The target is a MIP18 family-like domain-containing protein, with the sequence: MAEITKEQVLKVLERVNDPELRVNIVDLGLVYDVEITEDNNVGIDMTLTYPGCPIGPLIQMQVEAALKSIPGVNQVDVRFVWDPPWTPDRMSERLKKARQMGLI

The starting binder is a nanobody, numbered sequentially along its chain: EVQLVESGGGLVQPGGSLTLSCAASGFTISNYRMAWYRQAPGKKRELVAYIWGTGITYYMKSVKGRFTISRDNAKNSVYLQMNSLRAEDTAVYYCAASYTLKRVDYWGQGTLVTVSS

All structures and binding effects described here come from computation rather than measurement.

The first step concerns leucine in place of Lys102, in the binder's CDR3. It is predicted to hurt binding to the target. A flexible, positively charged side chain becomes a hydrophobic one, but neither design can be placed reliably on the target, so no contact explains the loss. The starting design remains the current lead.

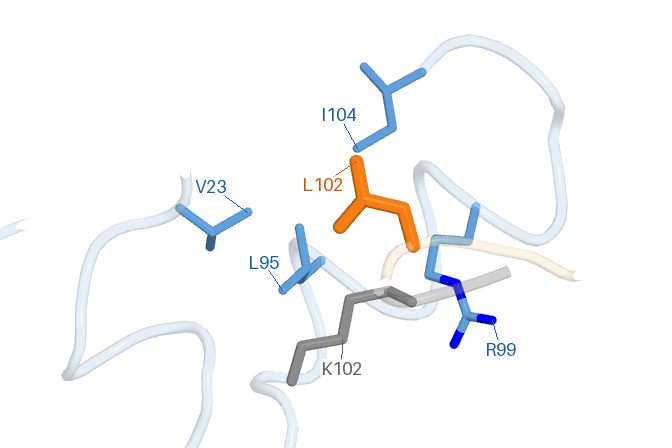
Leucine (orange) in place of binder Lys102 (gray), with the old binder laid onto the new pose and target Val23, Leu95, Arg99 and Ile104 in blue. Each close-up shows one of several predicted models, with close polar atoms joined by dashes; the text goes by what most predictions agree on, which may be fewer bonds.

Within the binder, tyrosine in place of Thr57 in CDR2, together with histidine in place of Lys102 in CDR3, decreases predicted affinity. Both positions acquire a ring, and position 102 again gives up most or all of its charge. The binding mode is still uncertain, and neither change is kept.

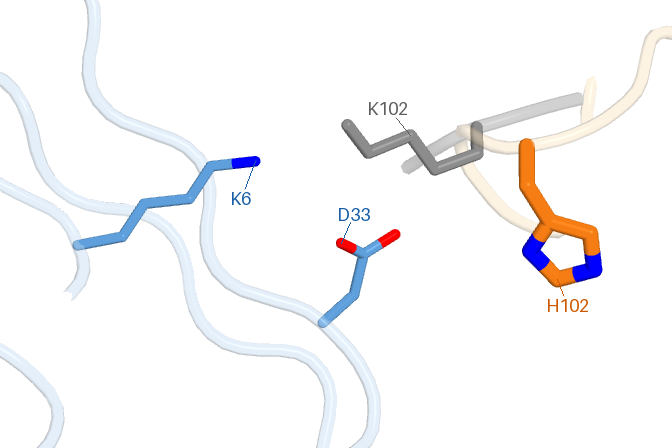
Histidine in place of binder Lys102, with target Lys6 and Asp33.

Introducing phenylalanine in place of Trp52 in CDR2 and arginine in place of Lys102 in CDR3 is expected to lower binding. Both changes are conservative, preserving an aromatic ring and a positive charge respectively. Without a dependable model of the complex their cost is unexplained, and the pair is dropped.

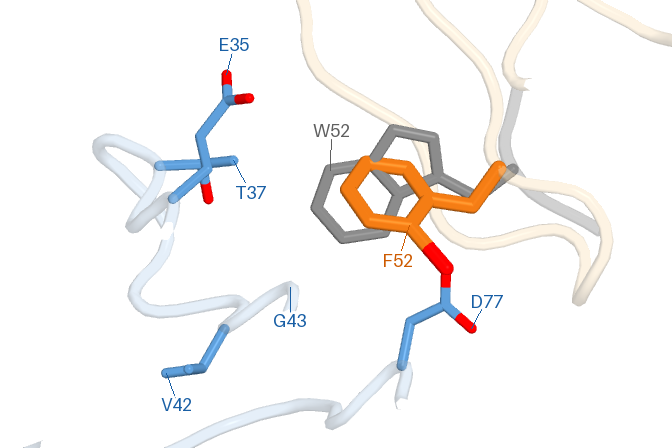
Phenylalanine in place of binder Trp52, with target Glu35, Thr37, Val42, Gly43 and Asp77.

The variant with leucine in place of both Tyr50 and Ile56, in CDR2, is predicted to bind less tightly than the current lead. It loses an aromatic ring and hydroxyl at one position and shifts a hydrophobic branch at the other. Its placement on the target is unresolved, and it is set aside.

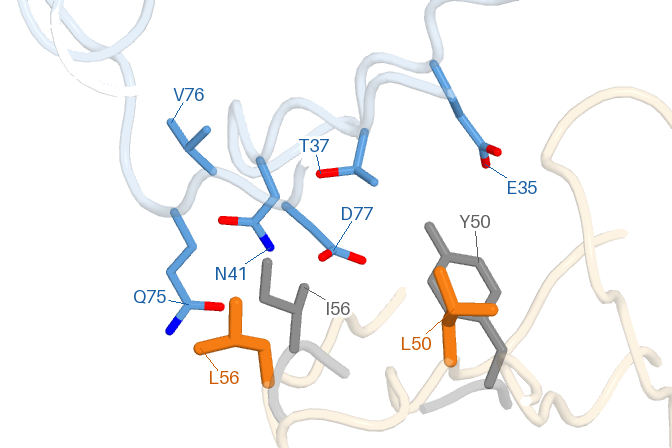
Leucine in place of binder Tyr50 and Ile56, with target Glu35, Thr37, Asn41, Gln75, Val76 and Asp77.

Should glutamine be put in place of both Trp52 in CDR2 and Tyr99 in CDR3, modelled recognition of the target deteriorates. Flexible amides offer less packing surface than aromatic rings, although there are no trustworthy contacts to confirm this as the cause. The starting design stands.

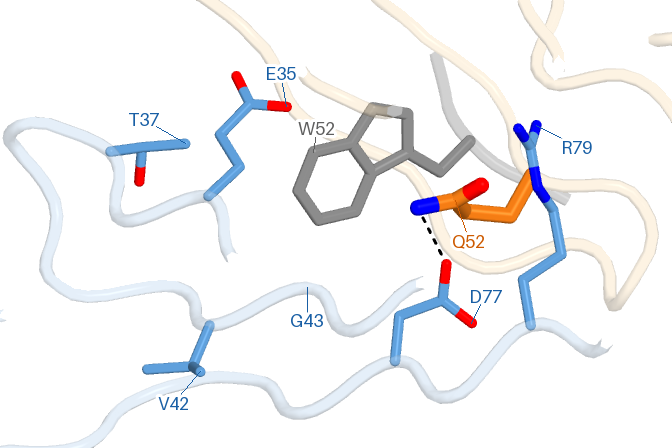
Glutamine in place of binder Trp52, with target Glu35, Thr37, Val42, Asp77 and Arg79.

The next step concerns arginine in place of Thr54 in CDR2 and tryptophan in place of Tyr99 in CDR3. Together they are computed to hurt binding. The added charge and bulk bring no well-defined complex, and their effects cannot be separated. Neither is carried forward.

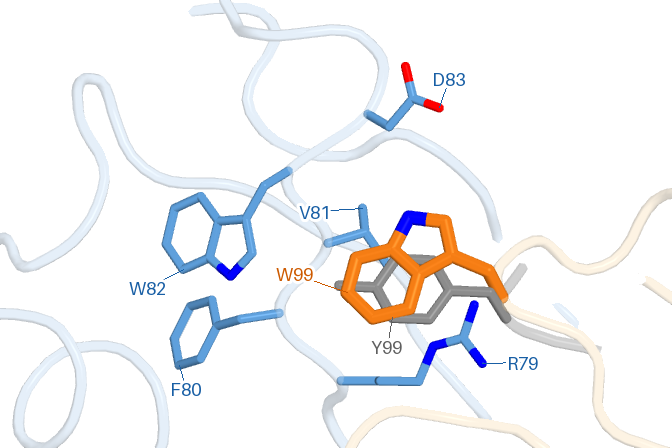
Tryptophan in place of binder Tyr99, with the target stretch from Arg79 to Asp83.

Within the binder's CDR1, histidine in place of Arg33 decreases predicted affinity. Since this change is made alone, it suggests that the reach or charge of arginine is useful here, though the models are too uncertain to identify a partner. Arg33 stays.

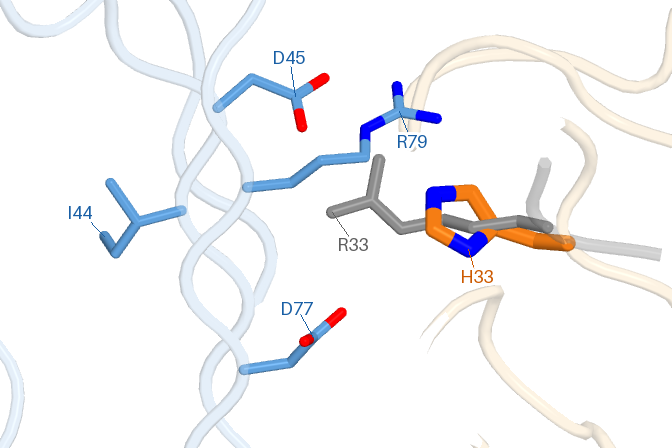
Histidine in place of binder Arg33, with target Ile44, Asp45, Asp77 and Arg79.

Introducing arginine in place of Thr100, in CDR3, is predicted to raise binding. The nanobody now has a well-defined position against the target's strands. Its Arg100 forms salt bridges with target Asp33 and Asp45, rests against target Tyr32 and Val81, and donates a hydrogen bond to the target backbone at Asp83. A long, positively charged side chain plausibly suits this acidic patch in a way that short, neutral threonine cannot. This variant becomes the current lead.

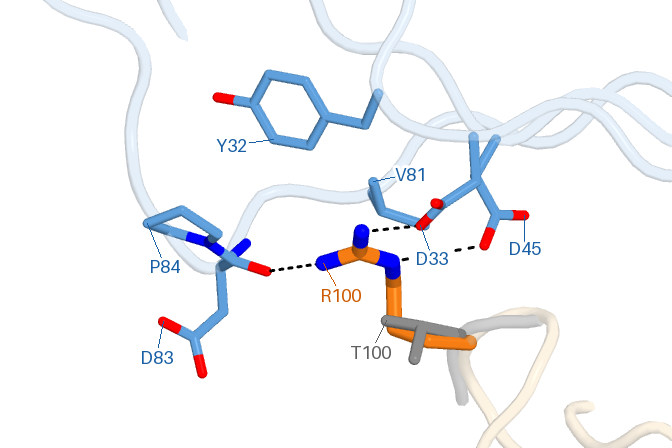
Arginine in place of binder Thr100, with target Tyr32, Asp33, Asp45, Val81 and Asp83.

The variant with aspartate in place of Ile56 in CDR2 and asparagine in place of Leu101 in CDR3 is expected to bind far less tightly than the current lead. Beforehand, Ile56 lies against target Asn41, Gln75, Val76 and Asp77. Leu101 sits among target Asp33, Glu35, Ile44 and Asp45, its backbone hydrogen bonded to Asp45. Afterwards, the complex is no longer well defined. Polar side chains probably replace this hydrophobic packing poorly, but either change could dominate. Both are discarded.

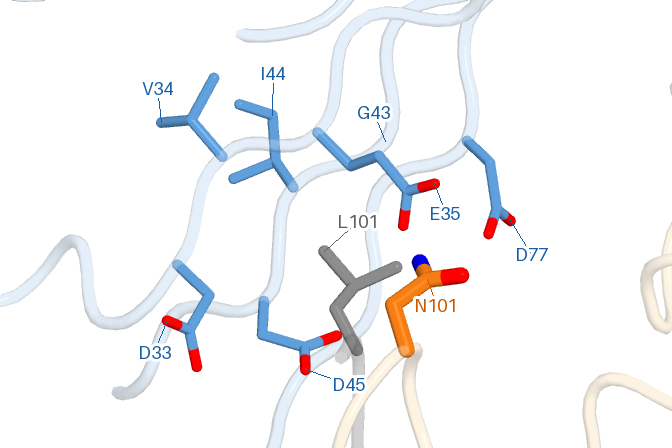
Asparagine in place of binder Leu101, with the variant laid onto the earlier design's pose beside target Asp33, Glu35, Ile44 and Asp45.

Should CDR3 take arginine in place of Tyr99 and phenylalanine in place of Leu101, predicted recognition deteriorates sharply. In the current lead, Tyr99 leans on target Arg79 and Val81, and its backbone hydrogen bonds to Arg79. The variant has no reliable placement. The new arginine might be repelled by target Arg79, or the rigid phenyl ring might not fit the space that leucine fills. The current lead is unchanged.

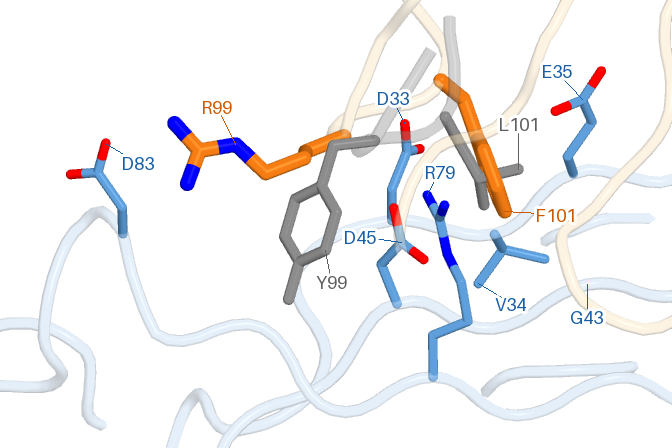
Arginine in place of binder Tyr99 and phenylalanine in place of Leu101, with target Asp33, Glu35, Asp45, Arg79 and Asp83.

Consider next arginine in place of the binder's Leu101, on its own. It is predicted to hurt binding, and the binding mode becomes uncertain. Target Asp33, Glu35 and Asp45 around the leucine might seem to invite a positive charge, but the result suggests that compact packing against the strands matters more at this position. Leu101 is retained.

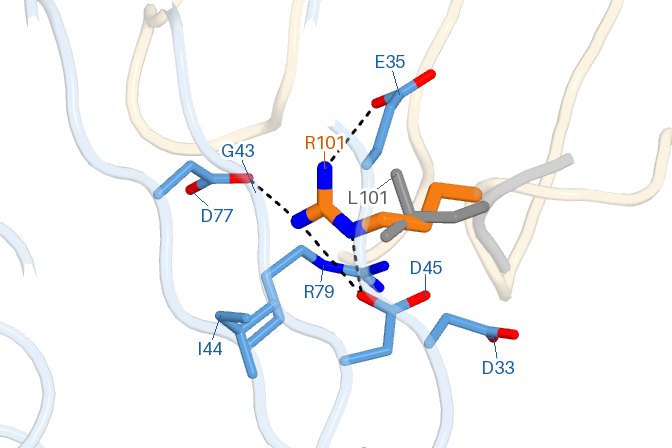
Arginine in place of binder Leu101, with target Asp33, Glu35, Gly43, Ile44 and Asp45.

Within the binder's CDR2, glutamate in place of Gly53 and asparagine in place of Tyr58 together increase computed affinity. Gly53 has no consistent partner, whereas Glu53 lies against target Arg79 and forms a salt bridge with it, despite the like charge of target Asp77 nearby. Tyr58 only grazes target Thr37 and Glu38, whereas Asn58 settles against Thr37 and hydrogen bonds to the Glu38 backbone.

Elsewhere, binder Tyr50 gains packing against target Glu35 and binder Lys102 gains a salt bridge to it, while binder Ile56 loses contact with target Val76 and Asp77. The new polar pairings may account for the benefit, though neither change can be credited alone. Both join Arg100 in the current lead.

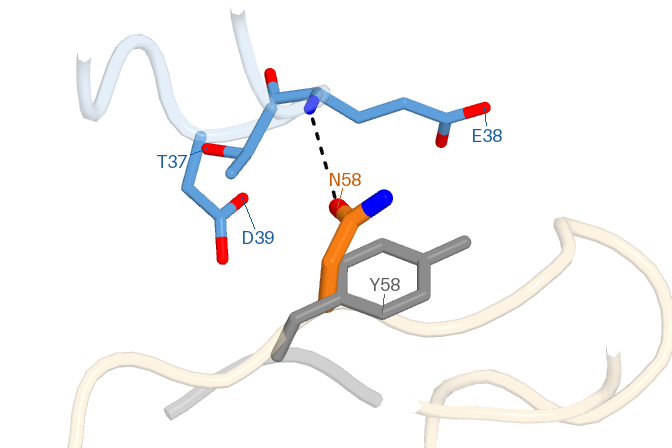
Asparagine in place of binder Tyr58, with target Thr37, Glu38 and Asp39.

Introducing asparagine in place of Tyr50 in CDR2 and tryptophan in place of Tyr99 in CDR3 is expected to raise binding. Tyr50 hydrogen bonds to target Glu35 and lies against both it and Thr37, while Asn50 merely brushes Glu35. Trp99 keeps the tyrosine's packing and backbone hydrogen bond with target Arg79. These local contacts do not explain the gain.

The neighbouring binder residues do shift. Trp52 trades packing on target Glu35 for target Asn41, the Thr57 backbone gains a hydrogen bond to that asparagine, and Asn58 hydrogen bonds to target Thr37 instead of the Glu38 backbone. Lys102 loses its salt bridge to target Glu35. One reading is that CDR2 seats itself better around target Thr37 and Asn41. Both changes pass into the current lead.

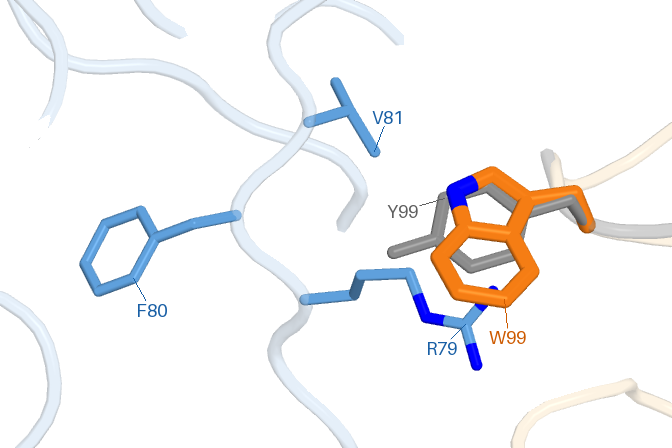
Tryptophan in place of binder Tyr99, with target Arg79, Phe80 and Val81.

Taken alone, tryptophan in place of the binder's Tyr32, in CDR1, gives a variant predicted to bind about as tightly as the current lead. Either ring makes only glancing contact with target Arg79, so the larger one seems to have little to add. Tyrosine is kept.

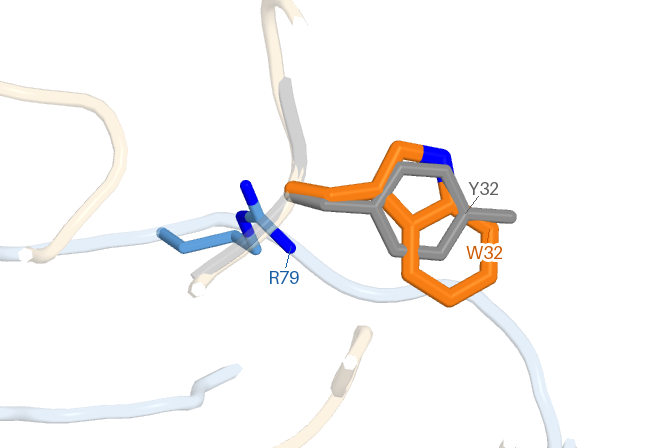
Tryptophan in place of binder Tyr32, with target Arg79.

Should arginine be put in place of Asn58 in CDR2, modelled recognition deteriorates greatly. Asn58 hydrogen bonds to target Thr37 and Asn41. Arg58 still touches Thr37, but exchanges those bonds for a salt bridge with target Glu35. Binder Trp52 moves from target Asn41 back to Glu35, and the backbone hydrogen bonds from binder Thr57 to target Asn41 and from binder Tyr59 to target Asp39 disappear. The new charge pair apparently cannot compensate for the disrupted network, and Asn58 stays.

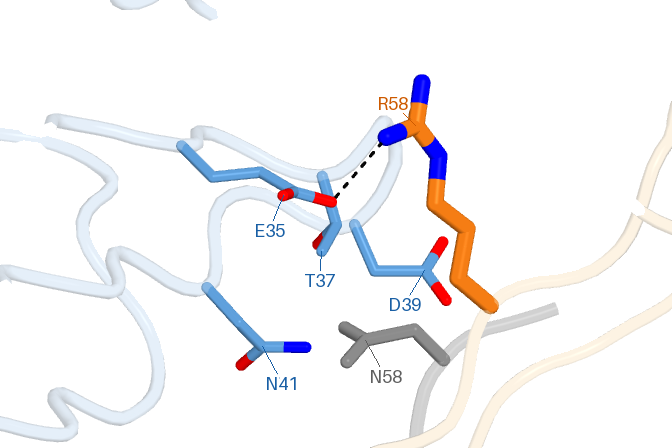
Arginine in place of binder Asn58, with target Glu35, Thr37, Asp39 and Asn41.

Consider now tyrosine in place of both Asn31 in CDR1 and Lys102 in CDR3. This step is predicted to hurt binding severely. In the current lead, the Asn31 backbone hydrogen bonds to target Arg79. Lys102 lies along target Glu35 and hydrogen bonds to the backbone of target Val34, although it is near the like-charged target Lys6. The variant cannot be positioned with confidence. Bulky rings may disturb either site, and both changes are rejected.

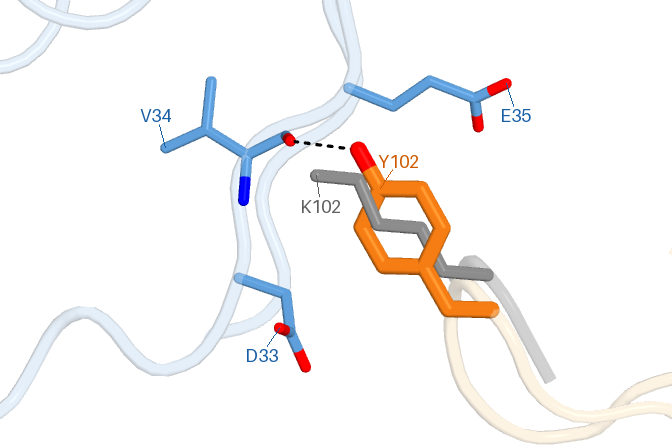
Tyrosine in place of binder Lys102, with target Asp33, Val34 and Glu35.

Within the binder, glutamine in place of Arg33 in CDR1 and threonine in place of Asn58 in CDR2 greatly decrease predicted affinity. Arg33 forms salt bridges with target Asp45 and Asp77, and rests against target Arg79 despite their shared charge. Neutral glutamine cannot make such bridges, and threonine may not reproduce the hydrogen bonds of Asn58 to target Thr37 and Asn41. Both explanations are inferences, since the changes come together and leave no dependable model of the complex. Neither is adopted.

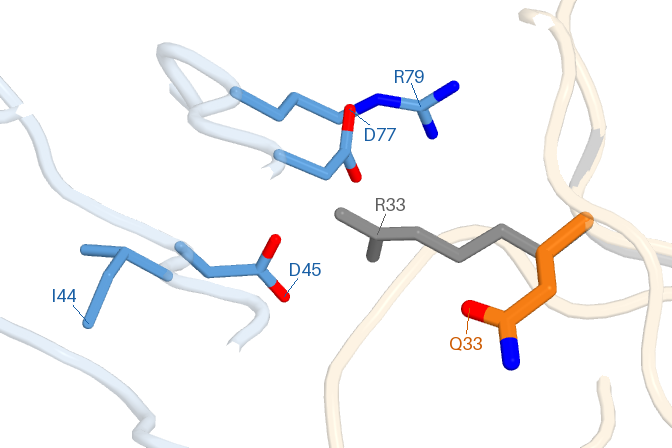
Glutamine in place of binder Arg33, with the variant laid onto the earlier design's pose beside target Ile44, Asp45, Asp77 and Arg79.

The best design overall carries asparagine in place of Tyr50, glutamate in place of Gly53, asparagine in place of Tyr58, tryptophan in place of Tyr99 and arginine in place of Thr100. It is predicted to bind far better than the starting nanobody, through a confidently modelled interface.

Its sequence is: EVQLVESGGGLVQPGGSLTLSCAASGFTISNYRMAWYRQAPGKKRELVANIWETGITNYMKSVKGRFTISRDNAKNSVYLQMNSLRAEDTAVYYCAASWRLKRVDYWGQGTLVTVSS

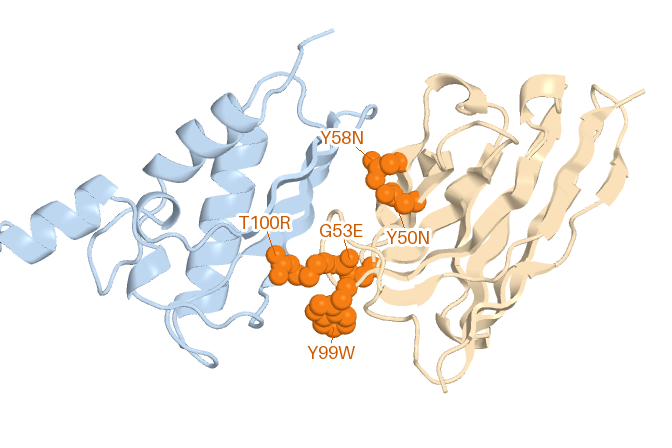
The whole final complex, with the target in pale blue, the binder in pale orange and the side chains that differ from the start as orange spheres.

Against this target, the predictions favor a binder that covers the largely acidic strands with precisely placed positive charges. Binder Arg100, the only change shown to help in isolation, reaches target Asp33 and Asp45, while binder Arg33 reaches target Asp45 and Asp77. The rest of the CDR3 contact is best served by a compact hydrophobic leucine at 101 and a lysine at 102 that can reach the target backbone. Around target Arg79, the favored binder has an aromatic residue at 99 and glutamate at 53, with a backbone hydrogen bond from Asn31.

Along CDR2, the models favor hydrophobic packing from Trp52 and Ile56 and a small amide at 58 that hydrogen bonds to target Thr37 and Asn41. The backbones of binder Thr57 and Tyr59 support this network, and framework Lys61 and Lys64 extend it to target Glu38 and Asp39. Binder Asn50, Glu53 and Trp99 each enter with another change, so their individual worth is unknown.

The predictions discourage adding arginine simply because an acidic target residue is near, as binder positions 58 and 101 show. They also weigh against giving up the binder's Arg33, Leu101 or Lys102 and, on the evidence of paired changes only, against replacing its Trp52 or Ile56.